Substitutions in a minibinder against a DapH/DapD/GlmU-related protein

The surface covered by the binder was a stretch of short strands and connecting loops, with a helical segment nearby, on a DapH/DapD/GlmU-related protein from Bacilli. All structures and binding effects described here were computed, and however reasonable they appear, none was measured.

The target sequence, possibly a single domain of the protein, was: VLAGVIEPPSAQPVILEDDVLIGANAVVLEGVKIGQGSVVAAGAIVTKDVPPYSVAAGIPAKVIKLIDEKTKSKTEIMQELRQL

The 94-residue starting design was: SSKKYVLPIKDGLGGFAMNGEPIEIKLSPNSVLLIGDDGEAVIIEVKSKESMIKAAAEANKKIPLNPKDPKDYKKKSKELFDLTVKIAEKYAAQ

Computed backbone of the complex, before any changes:
Amino acid sequence: VLAGVIEPPSAQPVILEDDVLIGANAVVLEGVKIGQGSVVAAGAIVTKDVPPYSVAAGIPAKVIKLIDEKTKSKTEIMQELRQL
Amino acid sequence: SSKKYVLPIKDGLGGFAMNGEPIEIKLSPNSVLLIGDDGEAVIIEVKSKESMIKAAAEANKKIPLNPKDPKDYKKKSKELFDLTVKIAEKYAAQ
Repeated sequence: VLAGVIEPPSAQPVILEDDVLIGANAVVLEGVKIGQGSVVAAGAIVTKDVPPYSVAAGIPAKVIKLIDEKTKSKTEIMQELRQL
Repeated sequence: SSKKYVLPIKDGLGGFAMNGEPIEIKLSPNSVLLIGDDGEAVIIEVKSKESMIKAAAEANKKIPLNPKDPKDYKKKSKELFDLTVKIAEKYAAQ
């Protein structure tokens, strides 16, 4: 059965785990899981799972850094991404 | 066709669930979740992963974000969102 006629059972949901921050204009493809505590930069196109406590950015999105010790605030991370 | 979805966040950063439970959003094949401002998102049908990347690139070329000007950034963010949806839906209709 073609897409748009019947929802095929093979599709995987988008899963957004706890404490995830996704910036505006980000796109998350079907079947992608955004791991706990991760940040997706604004405008990123997420085509693959993002591991926990990671910062993903770009088109296509890549992990550009890890979130150390789980203590850095989401606000600080987003401010850093805007400067890049 | 787009399906509007409201994410459970309030900080204006497009942020997220605080209760320890994952948020699961069911998408059909060849659909994507496009995150807007203020916790809104849409589910849009796309022709392919490649077409979504092209749509996003095309939209960003026409409406480049300037992160150093917060007022302009906020205005352009909405325009970019709408244009990205429009282009992605155009490709899906081909």

Each trial altered the parent sequence, meaning the best design up to that point. Residues belong to the binder unless identified as the target's.

The first trial combined Leu33→Trp and Asp37→Trp. Leu33, in strand 4, formed a backbone hydrogen bond with target Val28, while loop residue Asp37 grazed target Ala24. The calculation disfavored the pair, and the parent was kept. No reliable binding pose emerged, perhaps because the bulky rings were hard to accommodate.

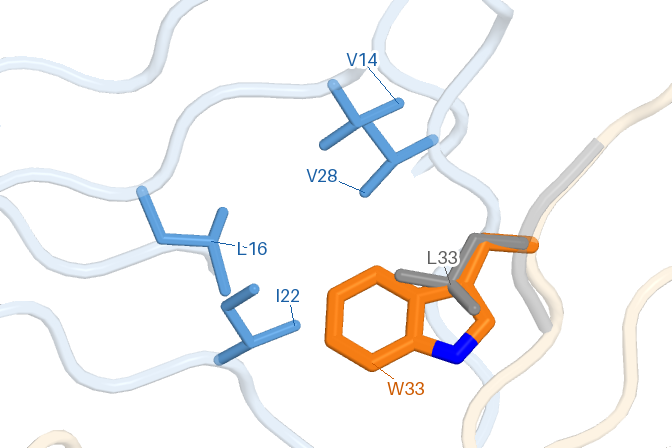
Leu33→Trp beside target Val14, Leu16, Ile22 and Val28, with the old side chain gray, the new one orange and target residues blue. Each close-up shows one of several predicted models, with close polar atoms joined by dashes; the text counts only contacts that most of the models share.

The second trial made Leu27→Ile, Ile35→Val and Phe81→Leu. Loop residue Leu27 lay against target Val14 and Glu30. Ile35, in strand 4, touched target Ile22 and Ala26 and paired with the target backbone, while Phe81, in helix 2, hydrogen-bonded through its backbone to target Asn25. The variant was predicted to bind more weakly and was dropped. Its placement was too uncertain to explain why.

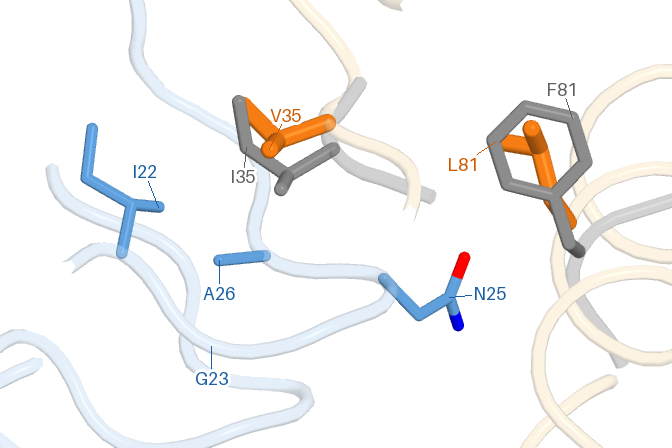
Ile35→Val and Phe81→Leu near target Ile22, Gly23, Asn25 and Ala26.

Leu27→Arg came next, with Ile23→Pro and Ile53→Tyr. Ile23, in strand 3, shared a backbone hydrogen bond with target Leu16, and Ile53, in helix 1, brushed target Ile45 and Ile59. The set was predicted to be severely damaging and was discarded. No dependable pose was found, although proline, lacking an amide hydrogen, could have disrupted the strand pairing.

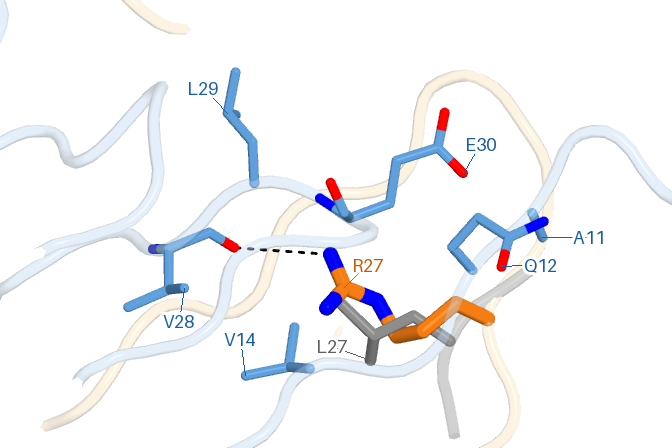
Leu27→Arg near target Val14, Val28, Leu29 and Glu30.

The fourth trial joined Leu27→Gln to Asn30→His and Leu34→Met. Loop residue Asn30 skimmed target Glu30, and Leu34, in strand 4, rested on target Asn25 and Val27. The modelled interaction became much weaker, so the parent stood. The pose was again unresolved, but a polar residue at 27, like arginine before it, may have suited target Val14 poorly.

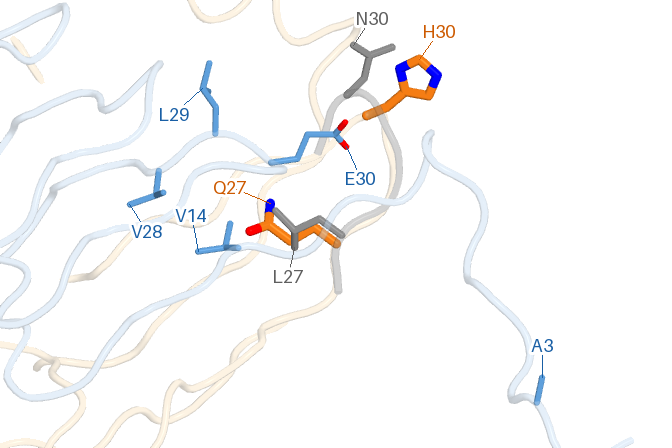
Leu27→Gln and Asn30→His near target Val14, Leu29 and Glu30.

The fifth trial introduced Gly15→Ala and Leu80→Ser. Gly15, in strand 2, only lightly touched target Val20, Leu21 and Ile22, whereas Leu80, in helix 2, leaned on target Asn25. The calculation favored this variant, which became the parent. Ala15 formed a backbone hydrogen bond with target Ile22, Ser80 largely withdrew from target Asn25, and Leu13 gained contact with target Thr75. Alanine, being less flexible than glycine, may have steadied the strand, though the substitutions were not tested separately.

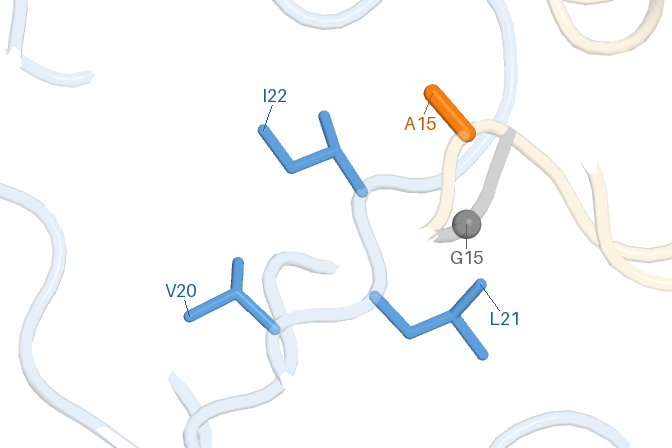
Gly15→Ala alongside target Val20, Leu21 and Ile22.

Ala17→Ile and Leu27→Met followed. Ala17, in strand 2, made backbone hydrogen bonds with target Asp19 and Val20, and Leu27 still met target Val14 and Glu30. Binding was predicted to be tighter, and both were carried forward. Ile17 kept those bonds while nestling against target Leu16, Asp18 and Val20, and Met27 extended its contacts to target Pro13. Either could have helped by burying more nonpolar surface, and isoleucine's branched side chain also suits a strand.

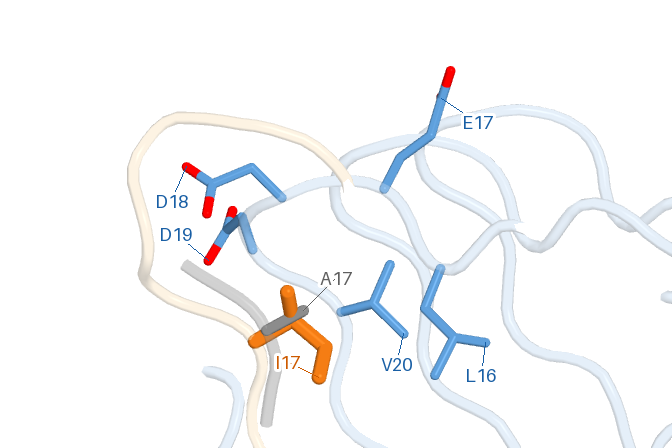
Ala17→Ile beside target Leu16, Glu17, Asp18, Asp19 and Val20.

The seventh trial paired Lys49→Arg with Lys68→Asn. Lys49, in helix 1, lay against target Leu29, and loop residue Lys68 grazed target Arg82. The pair was disfavored by the calculation and set aside. Arg49 retained the leucine contact and Asn68 brushed target Gln83. Ile53 shifted from target Ile45 and Ile59 toward target Thr47, possibly a costly loss of hydrophobic packing.

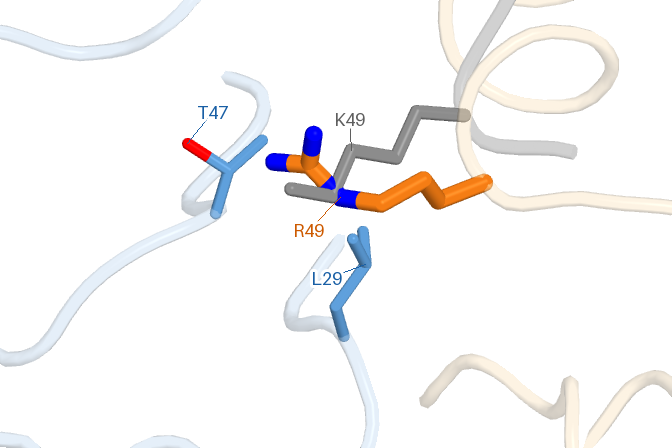
Lys49→Arg near target Leu29 and Thr47.

The eighth trial made Met18→Pro, Pro22→Thr and Lys49→Pro. In the loop between strands 2 and 3, Met18 skimmed target Asp18 and Pro22 rested on target Glu17, while Lys49 touched target Leu29. The modelled interaction grew stronger, and this became the parent sequence. Pro18 and Thr22 made only light contacts, and Pro49 stayed against target Leu29. Glu21 gained a backbone hydrogen bond with target Asp18 as Asn19 lost one, suggesting that the loop had settled into a better shape.

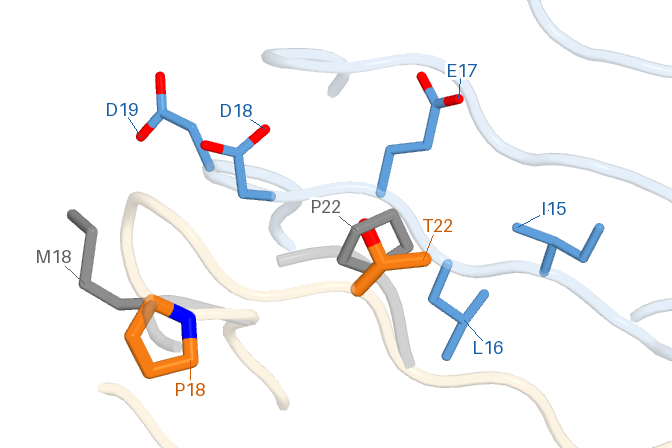
Pro22→Thr and Met18→Pro beside target Ile15, Leu16, Glu17, Asp18 and Asp19.

Phe16→His, Asn60→Arg and the reversion Ser80→Leu were then tried together. Phe16, in strand 2, covered target Asp19, Val20, Leu21 and Lys74. Asn60, in helix 1, had no steady partner, and Ser80 hardly reached target Asn25. Predicted binding weakened, leaving the parent in place. His16 hydrogen-bonded to target Asp19 but lost target Val20 and Lys74, Arg60 bonded to the backbone of target Asn25 and Gly43, and Leu80 regained its packing. The new polar bonds may not have repaid the loss of phenylalanine's nonpolar coverage.

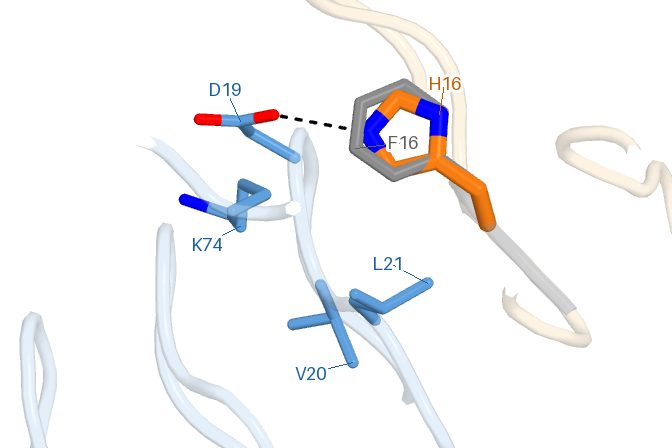
Phe16→His among target Asp19, Val20, Leu21 and Lys74.

The tenth trial comprised Pro18→Arg, Glu24→Gln and Ile35→Val. Pro18 grazed target Asp18 and Asp19, Glu24 in strand 3 lay on target Pro13, and Ile35 met target Ile22. The calculation strongly disfavored the set, and it was rejected. Val35 preserved isoleucine's contacts, but Gln24 loosened from target Pro13, and Arg18 formed no salt bridge with the nearby aspartates. Gly12 and Leu13 also lost their backbone hydrogen bonds to target Arg82, which may have contributed.

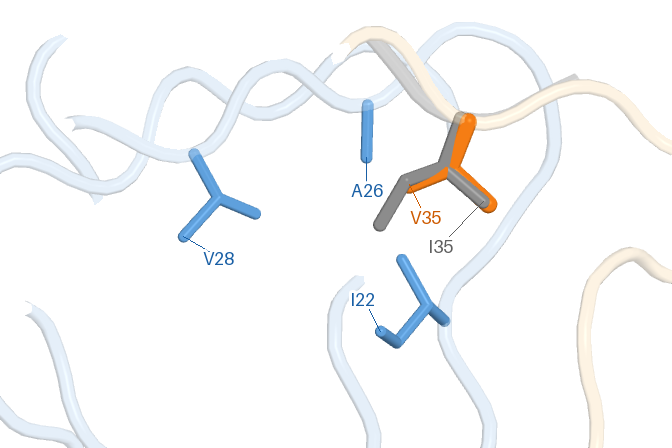
Ile35→Val near target Ile22, Ala26 and Val28.

Ile23→Val and Ile25→Tyr then altered strand 3, where the isoleucines paired through their backbones with target Leu16 and Val14, respectively. The variant was predicted to bind more weakly and was not retained. Both bonds survived, and Tyr25 added packing against both target residues. Elsewhere, Leu13 lost its bond to target Arg82 and Val32 left target Leu29, so the larger ring may have displaced other contacts.

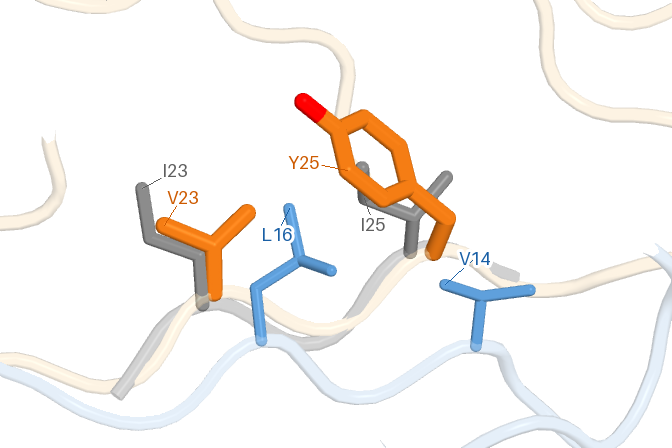
Ile25→Tyr and Ile23→Val opposite target Val14 and Leu16.

The twelfth trial combined Ile17→Lys with Ser28→Pro. Ile17 fitted against the target from Leu16 to Asp18 and at Val20, while loop residue Ser28 brushed target Ala11 and Glu30. The pair was predicted to be highly damaging and was discarded. Pro28 remained peripheral. Lys17 formed a salt bridge with target Asp19 but lost isoleucine's packing and backbone bonds, probably a poor exchange.

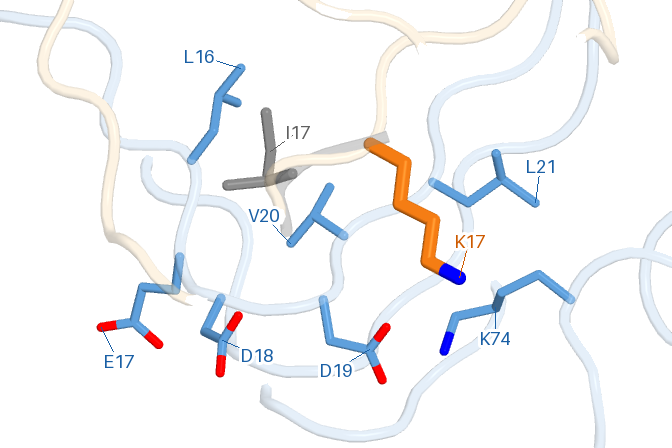
Ile17→Lys near target Leu16, Asp18, Asp19 and Val20.

Next came Asp37→Val and Tyr73→Glu. Asp37 now rested on target Ala24, and Tyr73, in helix 2, lay against target Ala24 and Arg82. The modelled interaction weakened, so the parent remained. Val37 kept its contact, while Glu73 traded the ring's packing for a salt bridge with target Arg82, which lost its bond to Leu13. Charge pairing may have been worth less here than aromatic packing.

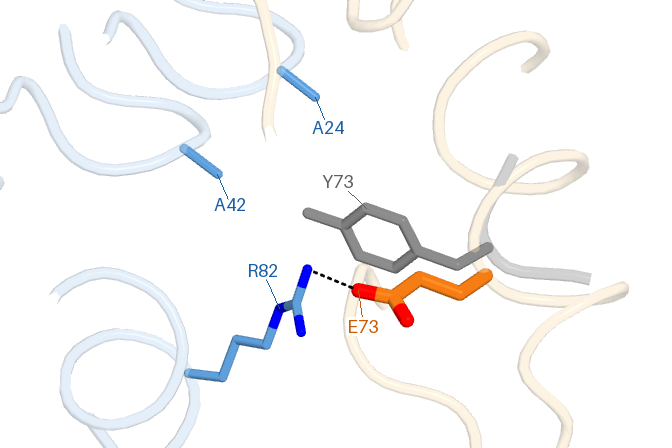
Tyr73→Glu beside target Ala24, Ala42 and Arg82.

The fourteenth trial made Ile17→Lys with Ile25→Leu, changing the residues whose backbones paired with target Asp19 and Val20 and with target Val14, respectively. Binding was predicted to be far weaker, and neither was kept. This time the backbone bonds at both positions persisted, and Lys17 touched target Leu16 and formed a salt bridge with target Asp18. Both lysine variants had lost side-chain packing against target Val20, suggesting that position 17 needed hydrophobic bulk despite its acidic neighbours.

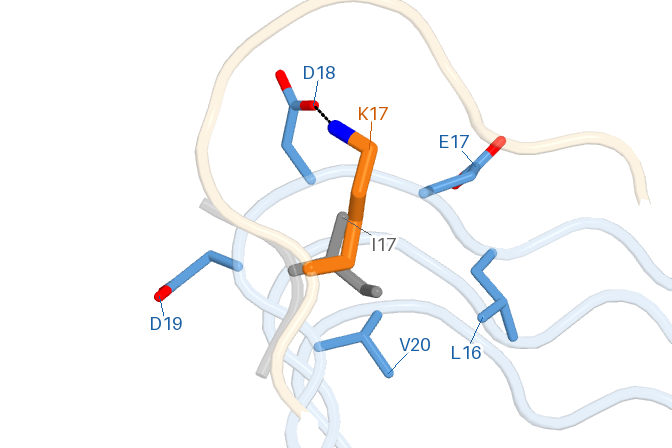
Ile17→Lys beside target Leu16, Glu17, Asp18, Asp19 and Val20.

Ile23→Val returned with Ile25→Met and Leu34→Phe. The isoleucines paired with target Leu16 and Val14, and Leu34 lay on target Asn25. The calculation disfavored the combination, which was dropped. Val23 and Met25 kept their bonds and added packing, Phe34 shifted to target Val27, and Tyr73 left target Ala24. These changes did not clearly explain the result.

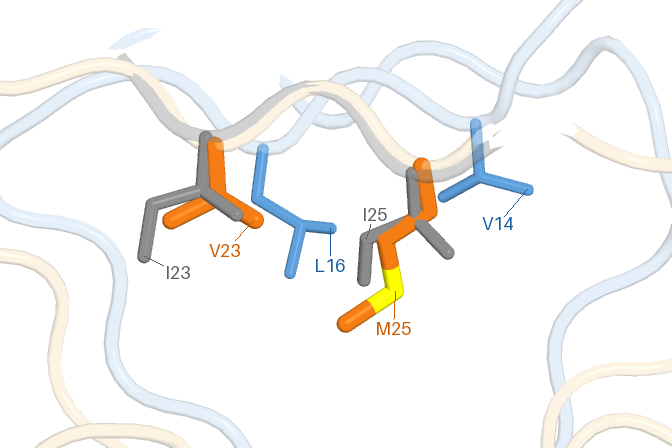
Ile23→Val and Ile25→Met opposite target Val14 and Leu16.

The sixteenth trial made Glu21→Pro and Ile23→Arg, at residues whose backbones bonded to target Asp18 and Leu16, respectively. The modelled interaction became far weaker, and the parent was retained. Arg23 held its bond, but Pro21 had no steady contact, and Phe16 and Ile17 lost some packing. Proline cannot donate a backbone hydrogen bond and may have distorted the loop.

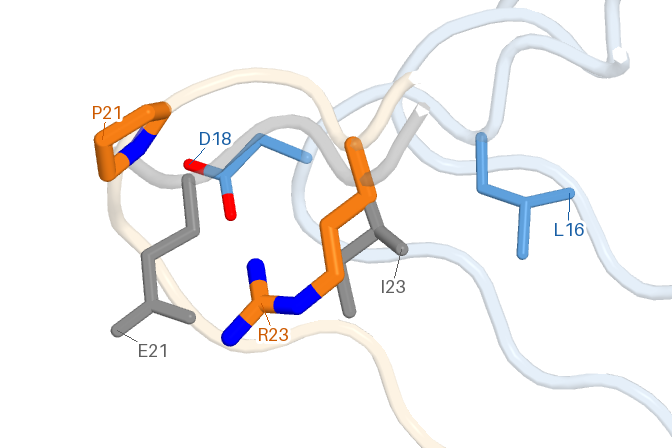
Ile23→Arg and Glu21→Pro near target Leu16 and Asp18.

The seventeenth trial brought together Gly14→Ala, Glu24→Pro and Phe81→Thr. Gly14, in strand 2, skimmed target Leu21 and Ile22, Glu24 rested on target Pro13, and Phe81 by now only grazed target Asn25. These substitutions were predicted to be very damaging and were rejected. Ala14 met target Leu21 and Thr81 met target Asn25, but Pro24 left target Pro13, and Leu13 lost target Leu21 and Thr75. The added methyl may have crowded Leu13, or proline may have strained strand 3.

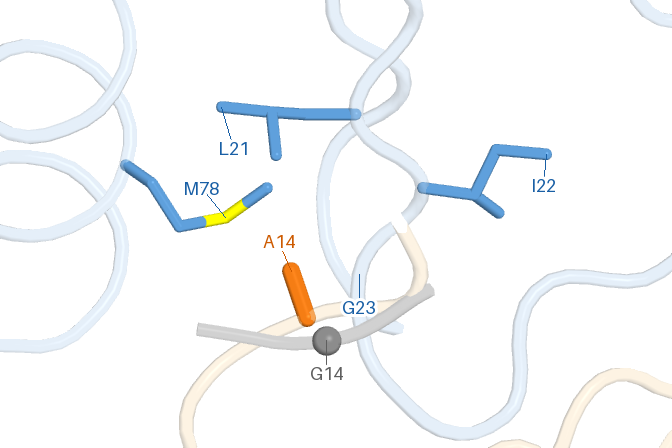
Gly14→Ala near target Leu21, Ile22, Gly23 and Met78.

The best design was therefore that of the eighth trial, carrying Gly15→Ala, Ala17→Ile, Met18→Pro, Pro22→Thr, Leu27→Met, Lys49→Pro and Leu80→Ser. It was predicted to bind far more tightly than the starting design, with a confidently modelled interface.

Its sequence was: SSKKYVLPIKDGLGAFIPNGETIEIKMSPNSVLLIGDDGEAVIIEVKSPESMIKAAAEANKKIPLNPKDPKDYKKKSKESFDLTVKIAEKYAAQ

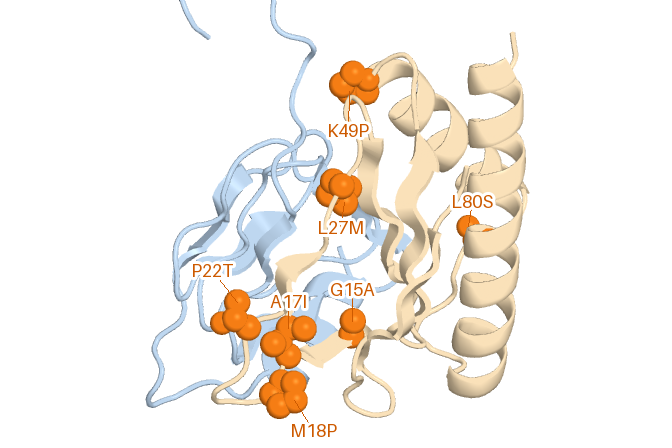
The final complex, with the target pale blue, the binder pale orange and side chains that differ from the start as orange spheres.

Overall, the predictions favored a binder that paired its backbone with the target's strands, through positions 15 and 17 at target Ile22, Asp19 and Val20, positions 23 and 25 at target Leu16 and Val14, and positions 31, 33 and 35 along target Asn25 to Glu30. Around this frame they favored mostly nonpolar side chains: small Ala15, aromatic Phe16 over target Leu21, branched Ile17 against target Leu16 and Val20, flexible Met27 by target Pro13 and Val14, and Ile53 against target Ile45 and Ile59. Leu13 and the ring of Tyr73 engaged the target's helix around Arg82.

Because substitutions came in groups, individual preferences remained inferences. The calculations nevertheless argued against exchanging packing for polar or charged groups at 16, 17, 27 and 73, replacing the isoleucines at 23, 25 and 35, or adding bulky rings to strand 4. Proline appeared in the favored design at 18 and 49, but was best avoided at 21, 23 and 24, where the binder followed the target's backbone.